# Interface swaps in an antibody Fv against a DUF1659 protein

The target is a DUF1659 domain-containing protein from Eubacteriales.

Target sequence: MSINSTHAETAMVVRYQTGLNAEGLPLTRQKSLAKVKESAAIEEVYAVATALFSLLEYPIVEIRRNSSYILTEE

Starting Fv, numbered sequentially along each chain: VH: QVQLVQSGAEVKKPGASVKVSCKASGYTSGASTINWMRQAPGQGLEWMGWIIILVEFTKYADKFQGRVTFTLDTSISTAYMELSRLRSDDTAVYYCARSKNLPLPLDYWGQGTLVTVSS VL: DVVMTQSPLSLPVTLGQPASISCRSSQSLVNRNGNTLLHWYLQKPGQSPQLLIYKASNRFSGVPDRFSGSGSGTDFTLKISRVEAEDVGVYYCMQTAKLPPTFGQGTKLEIK

The two are predicted to dock like this:
Amino acid sequence: MSINSTHAETAMVVRYQTGLNAEGLPLTRQKSLAKVKESAAIEEVYAVATALFSLLEYPIVEIRRNSSYILTEE
Amino acid sequence: QVQLVQSGAEVKKPGASVKVSCKASGYTSGASTINWMRQAPGQGLEWMGWIIILVEFTKYADKFQGRVTFTLDTSISTAYMELSRLRSDDTAVYYCARSKNLPLPLDYWGQGTLVTVSS
Amino acid sequence: DVVMTQSPLSLPVTLGQPASISCRSSQSLVNRNGNTLLHWYLQKPGQSPQLLIYKASNRFSGVPDRFSGSGSGTDFTLKISRVEAEDVGVYYCMQTAKLPPTFGQGTKLEIK
């Protein structure tokens, strides 16, 4: 039995700071930006995220690239 | 070298919508943005928004929020700007232009598309 | 929004003479990387704008060396050392340091 893996989608997911809570700890949110090419260079993904959120004036906590795949039997 | 070619002039009635295309040739990376500006007759340039090619993320100027939509068709290297509920003061030349990376300048511009809104 | 104020708005110049255009911003245009995100464009009659100077002082490819840009922070100047007939048009400064990007009002350069 042989299983194929086919790319479905890739998203850039950015966690960013929106403020502080009562104890002075960061409040964060995530933004998922879909339709990233599977072959996009990680440097390109990182550069876009940092430039975008700098202009939006939100500090970035982390940047993820999430890819999903469809598994099928041959 | 990048070249941007826009669709031809349009005449519309108030209340209609218009969709302007902007086809890019030459290399454009996913980090690039396509920006849309307009220029009413005898007036200066006004930024309408941009779309980031890599993720199809849009930012619209507040004035146009709710009336404008930017889309991409990457298979034909074409960006689109659709403006709805047209008014006579939407009469302007509409430009697309590329920025290589945020926040870099608009280095290549389309030839412009005249949209005339009259009854 | 960052307000960009150009002066003069109209600039008649004699051929072969220098010209100078001022642009002031309501906020600093220096980003945290130290880049000054102020750019200059020329829109010749009947044409789309074309980039002349980016990041305050860098000439774009193909732009003659009679064009130069200078300035820092909030005050910027575009200079043309010797005006030629092909330099006629409207000059715009533009900032890309803050959202939304904004343009100056334009300076119309014409030959007197």

Every structure and outcome here reflects a computed view of the interface, not a laboratory measurement.

Round 1. Heavy-chain I53V appears to have no effect on predicted binding. Neither isoleucine nor the shorter valine at this CDR-H2 position keeps a steady contact with the target, so the lost carbon probably contributes little. The starting design remains the parent, the best design so far, on which the next swaps are made.

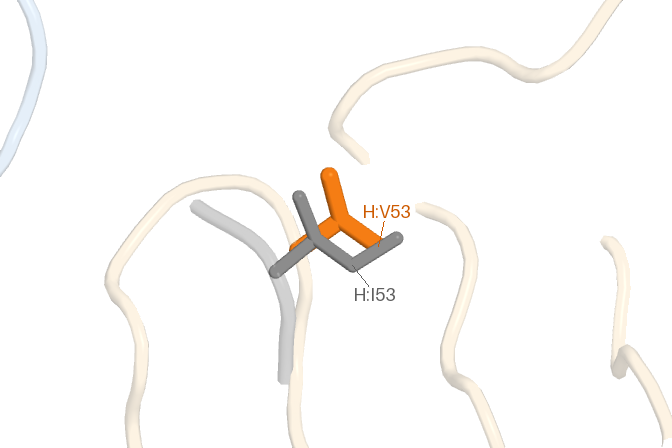
Heavy-chain I53V, with the old side chain gray and the new one orange; target residues, blue in close-ups, are too distant to be drawn here. The close-ups each come from a single predicted structure, whose polar contacts are dashed; only those that persist from model to model count as bonds in the text.

Round 2. Carrying heavy-chain I52N, F57M and P103A, the binder is predicted to bind far worse than the parent. In the parent's CDR-H2, Ile52 rests against target Leu52, and Phe57 against target Lys31, Leu33 and Leu52. Pro103 in CDR-H3 meets target Leu55. The variant cannot be placed reliably and is dropped. Poorer hydrophobic coverage of these leucines is a plausible cause, though no single swap can be blamed.

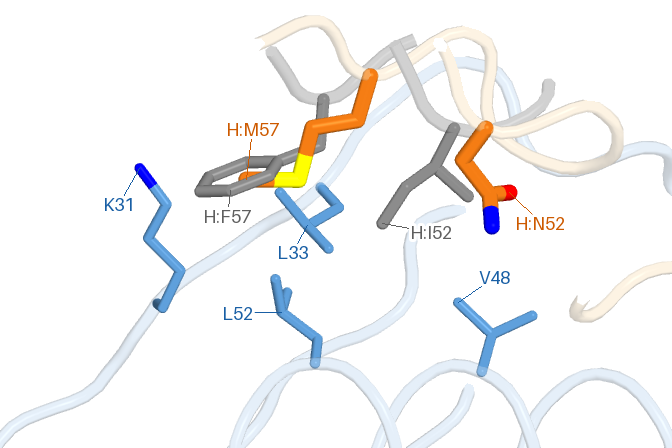
Heavy-chain F57M and I52N with target Lys31, Leu33, Val48 and Leu52.

Round 3. Heavy-chain F57L is likely a wash for predicted binding. Leucine retains the contacts with target Leu33 and Leu52 but no longer reaches Lys31. This suggests that an aliphatic side chain serves as well as the ring, and that the lysine contact is dispensable. The parent is unchanged.

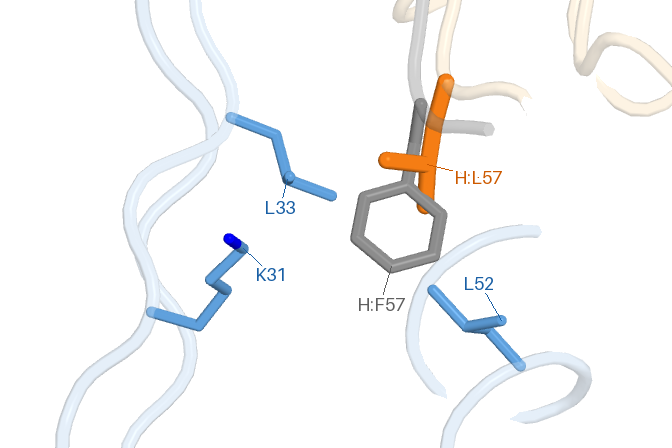
Heavy-chain F57L with target Lys31, Leu33 and Leu52.

Round 4. There is reason to expect that light-chain R32H and K98R make binding neither stronger nor weaker. In CDR-L1, His32 hydrogen-bonds to target Ser54, which Arg32 only grazes. In CDR-L3, the salt bridge from Lys98 to target Glu57 fades to a marginal contact with arginine. The gain and loss may cancel, or both may matter little. Neither swap is kept.

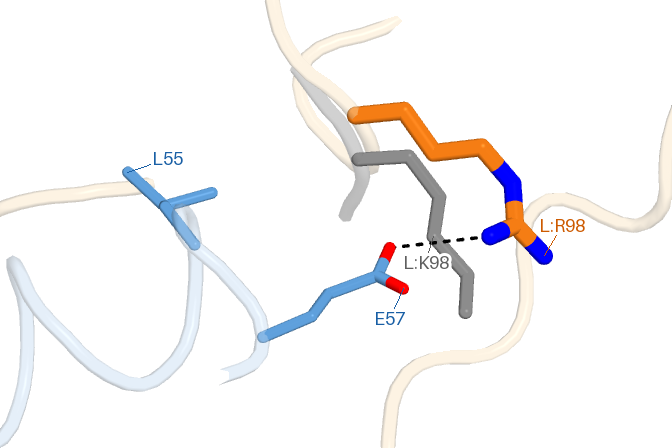
Light-chain K98R with target Leu55 and Glu57.

Round 5. Assuming the binder acquires heavy-chain L54W and light-chain T96R, the complex is expected to be far less stable. The parent's Leu54, in CDR-H2, lies against Glu44, Val45 and Val48 on a target helix, while Thr96 in CDR-L3 brushes target Leu55. The variant has no dependable binding position and is discarded. Tryptophan may crowd the helix, or arginine may bring charge too near a hydrophobic surface.

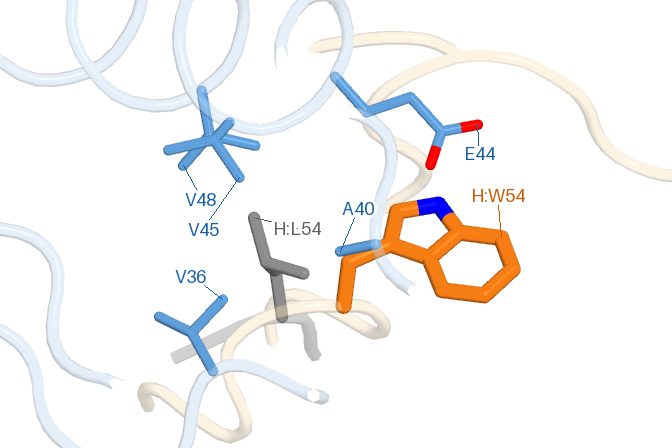
Heavy-chain L54W with target Val36, Ala40, Glu44, Val45 and Val48.

Round 6. Light-chain R32Y and L99W appear to impair predicted binding severely. In the parent, Arg32 only skims target Ser54, whereas Leu99 in CDR-L3 sits against target Leu55. Both swaps introduce aromatic rings, and tryptophan may overfill the space where the leucines meet, but the modelled complex is too uncertain to show this. The parent stands.

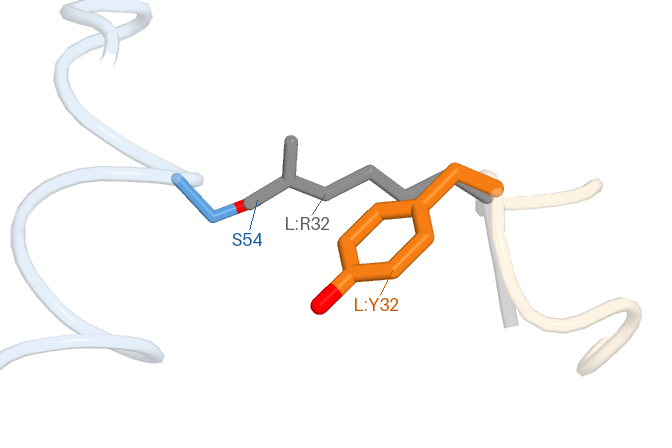
Light-chain R32Y, laid onto the parent's pose, with target Ser54.

Round 7. Carrying heavy-chain G30L and V55M, the binder is predicted to bind better than the parent. In CDR-H1, Leu30 keeps glycine's backbone hydrogen bond to target Glu44 and adds packing against Lys37, Ala40 and Glu44. In CDR-H2, Met55 retains valine's contacts with target Leu33 and Val36 and extends to Met12.

Nearby, the backbones of heavy-chain Ile53 and Leu54 gain hydrogen bonds to target Lys37, and Leu54 reaches target Ala40. Heavy-chain Ile52 and Leu102 lose contact with target Leu52 and Ala51, respectively. The longer nonpolar side chains plausibly cover unused surface, though their contributions cannot be separated. This variant becomes the parent.

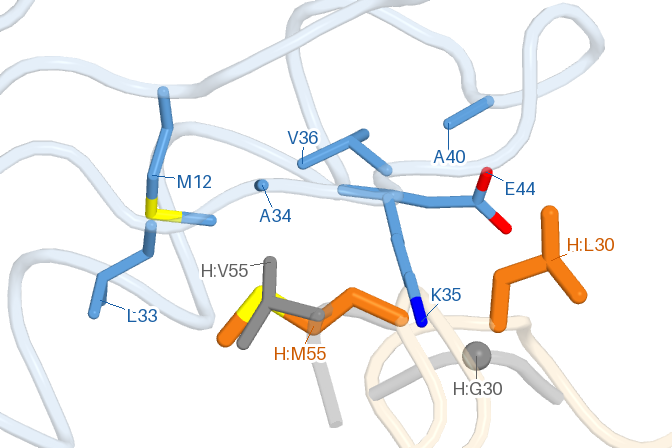
Heavy-chain V55M and G30L with target Met12, Leu33, Val36, Ala40, Glu44 and their neighbors.

Round 8. Heavy-chain L30I with N101Y is likely a major setback for predicted binding. The parent's Leu30 lies against target Lys37, Ala40 and Glu44, and Asn101 in CDR-H3 hydrogen-bonds to the backbone of target Ala47. No credible arrangement emerges for the variant, which is dropped. Isoleucine's branching near the backbone may fit poorly, or tyrosine may be too long to replace asparagine's hydrogen bond.

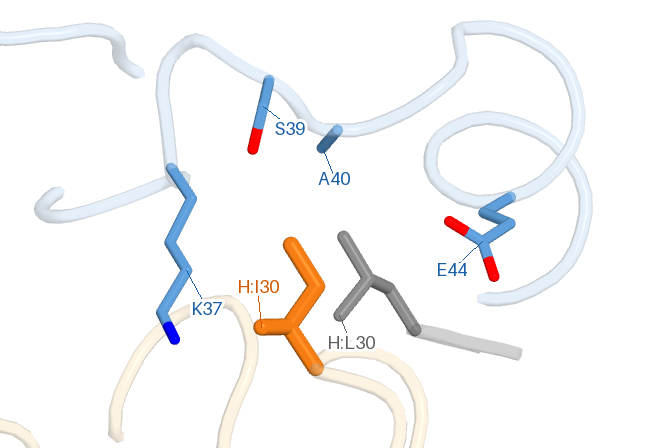
Heavy-chain L30I with target Lys37, Ser39, Ala40 and Glu44.

Round 9. There is reason to expect that heavy-chain M55I makes binding weaker. Like the original valine, isoleucine touches target Leu33 and Val36 but falls short of Met12. The backbone hydrogen bond from heavy-chain Ile53 to target Lys37 also disappears. The position seems to reward methionine's reach and flexibility beyond hydrophobicity alone, and Met55 stays.

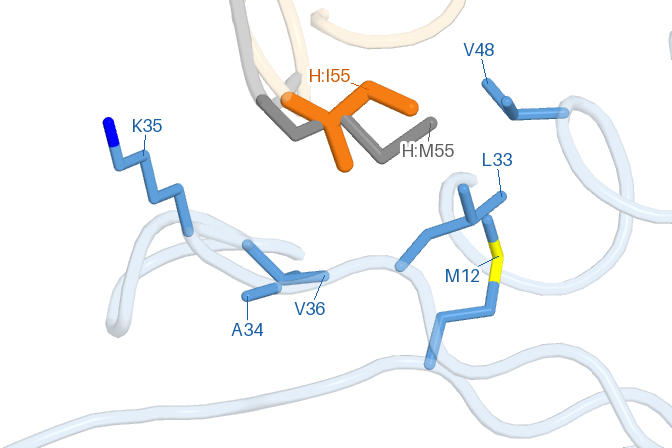
Heavy-chain M55I with target Met12, Leu33, Ala34, Lys35, Val36 and Val48.

Round 10. With heavy-chain W50V and light-chain A97F, the complex is expected to be less stable. Heavy-chain position 50, in CDR-H2, has no persistent target contact in either this parent or the variant. In CDR-L3, Ala97 grazes target Leu55, and Phe97 only grazes Leu55 and Glu57. Heavy-chain Ile52 regains target Leu52, but light-chain Lys98 loses its salt bridge to target Glu57. That loss, or weaker loop support without tryptophan, may contribute. Neither swap is retained.

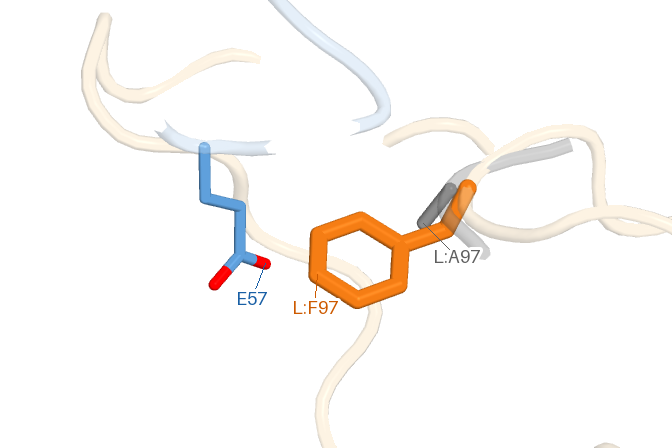
Light-chain A97F with target Glu57.

Round 11. Heavy-chain P103L appears to improve predicted binding. Proline makes only a glancing contact with target Leu55 in this parent, whereas leucine settles against both Ala51 and Leu55. Neighboring heavy-chain Leu102 also recovers target Ala51. Leucine projects farther than the proline ring, probably letting CDR-H3 cover the hydrophobic face of the helix more fully. The variant becomes the parent.

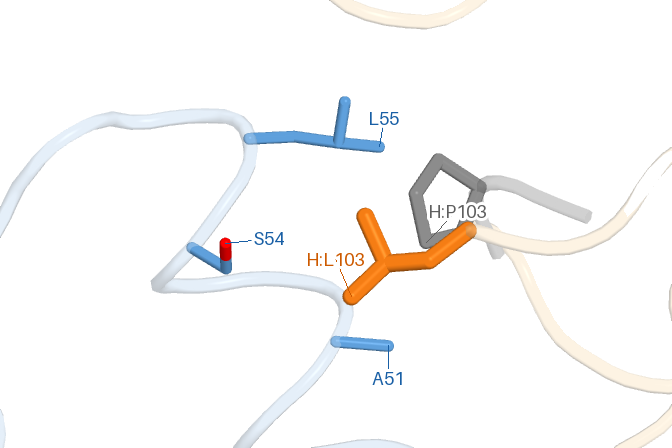
Heavy-chain P103L with target Ala51, Ser54 and Leu55.

Round 12. Carrying heavy-chain S32A, the binder is predicted to bind like the parent. Neither residue at this CDR-H1 position engages the target consistently, so the hydroxyl seems unimportant to the interface. Heavy-chain Phe57 loses contact with target Leu52 without evident cost. The swap is not carried forward.

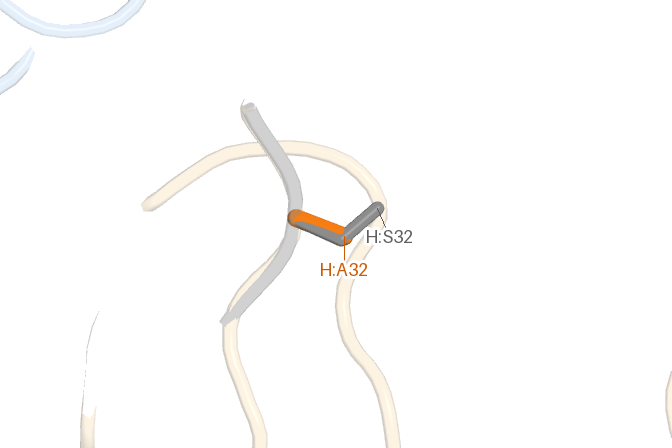
Heavy-chain S32A, with no target residue near enough to be drawn.

Round 13. The combination of heavy-chain L54W and L103W with light-chain A97Y is likely a major setback for predicted binding. The parent's Leu54 nestles among target Val36, Ala40, Val45 and Val48 and shares a backbone hydrogen bond with target Lys37. Heavy-chain Leu103 covers target Ala51 and Leu55, and light-chain Ala97 brushes the latter. The variant cannot be positioned with confidence and is dropped. Crowding by the larger rings is plausible, and L54W also features in round 5, but neither round isolates it.

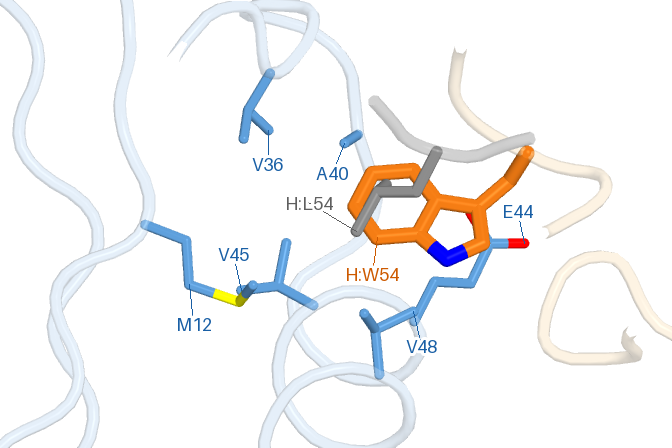
Heavy-chain L54W with target Met12, Val36, Ala40, Glu44, Val45 and Val48.

Round 14. There is reason to expect that heavy-chain E56D, F57L and L104D make binding stronger. In CDR-H2, Asp56 preserves glutamate's salt bridge to target Lys37, and Leu57 preserves phenylalanine's contact with target Leu52. Position 104 in CDR-H3 has no lasting target contact before or after, but heavy-chain Asn101 gains a hydrogen bond to the backbone of target Ala47.

These contacts explain the gain only partly. The shorter Asp56 may hold its salt bridge with less loss of freedom, or Asp104 may adjust its loop. F57L alone is neutral in round 3, though on a different parent. All three swaps enter the new parent.

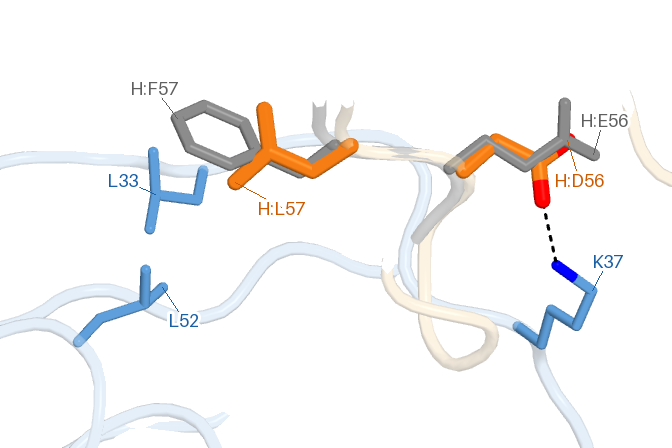
Heavy-chain F57L and E56D with target Leu33, Lys37 and Leu52.

Round 15. Assuming the binder acquires heavy-chain L102W, the complex is expected to be far less stable. Tryptophan keeps this CDR-H3 leucine's contacts with target Ala51, Leu52 and Leu55 and adds a hydrogen bond to the Ala51 backbone. Light-chain Arg32 also bonds to the backbone of target Leu56. However, heavy-chain Leu54 loses target Ala40, heavy-chain Met55 loses target Leu33, and light-chain Lys98 loses its salt bridge to target Glu57. The bulky ring probably shifts the wider interface at a cost that outweighs the new bonds. Leu102 stays.

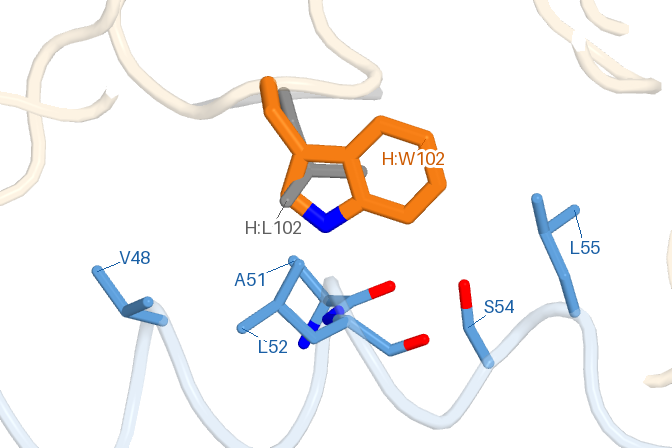
Heavy-chain L102W with target Val48, Ala51, Leu52, Ser54 and Leu55.

Round 16. Heavy-chain A31Y and L103W appear to impair predicted binding severely. In the parent, Ala31 in CDR-H1 lies against target Glu44, and Leu103 against target Ala51 and Leu55. Either site may lack room for an aromatic ring, but the variant's placement is too uncertain to tell which. The parent is retained.

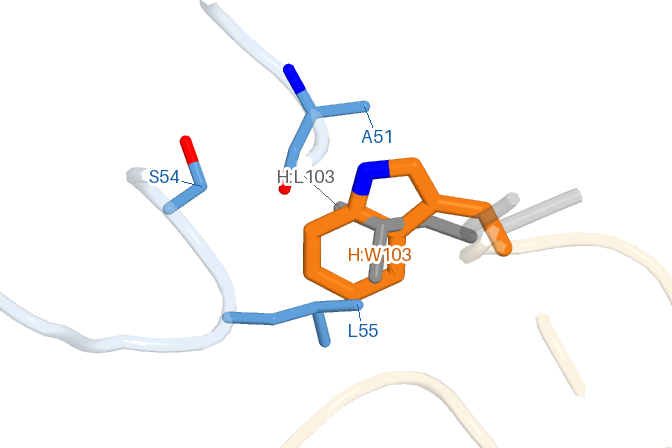
Heavy-chain L103W with target Ala51, Ser54 and Leu55.

The best design overall comes from round 14 and carries heavy-chain G30L, V55M, E56D, F57L, P103L and L104D, with the light chain unchanged. It is predicted to bind far better than the starting design, with moderate confidence in the modelled interface.

Final sequence: VH: QVQLVQSGAEVKKPGASVKVSCKASGYTSLASTINWMRQAPGQGLEWMGWIIILMDLTKYADKFQGRVTFTLDTSISTAYMELSRLRSDDTAVYYCARSKNLLDPLDYWGQGTLVTVSS VL: DVVMTQSPLSLPVTLGQPASISCRSSQSLVNRNGNTLLHWYLQKPGQSPQLLIYKASNRFSGVPDRFSGSGSGTDFTLKISRVEAEDVGVYYCMQTAKLPPTFGQGTKLEIK

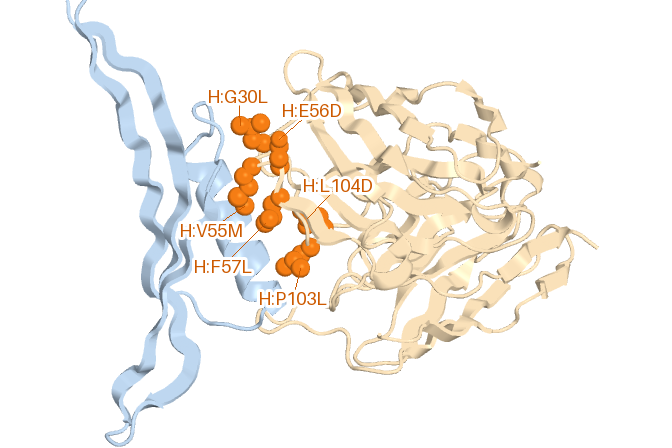
The whole final complex, with the target pale blue, the binder pale orange and side chains that differ from the start as orange spheres.

The predictions favor medium-sized aliphatic side chains along the target's hydrophobic helical surface. Heavy-chain Leu102 and Leu103 cover target Ala51 and Leu55, with light-chain Leu99 also on Leu55. Heavy-chain Ile52 and Leu57 meet target Leu52, and heavy-chain Leu54 fits among target Val36, Ala40, Val45 and Val48. Heavy-chain position 55 favors a long, flexible methionine that reaches target Met12, while heavy-chain Leu30 and the small Ala31 lie against target Glu44.

Polar contacts frame this surface. Target Lys37 pairs with an acidic residue at heavy-chain position 56 and with the CDR-H2 backbone, and also rests against heavy-chain framework Thr74. Target Glu44 accepts hydrogen bonds from heavy-chain Ser29 and the Leu30 backbone. Heavy-chain Asn101 bonds to the backbone of target Ala47, and light-chain Lys98 pairs with target Glu57.

The predictions chiefly disfavor added aromatic bulk. Every variant that introduces an aromatic residue larger than histidine fares worse, although only heavy-chain L102W isolates the effect. They also disfavor shortening heavy-chain Met55 to isoleucine, and making several hydrophobic contact residues smaller or more polar at once.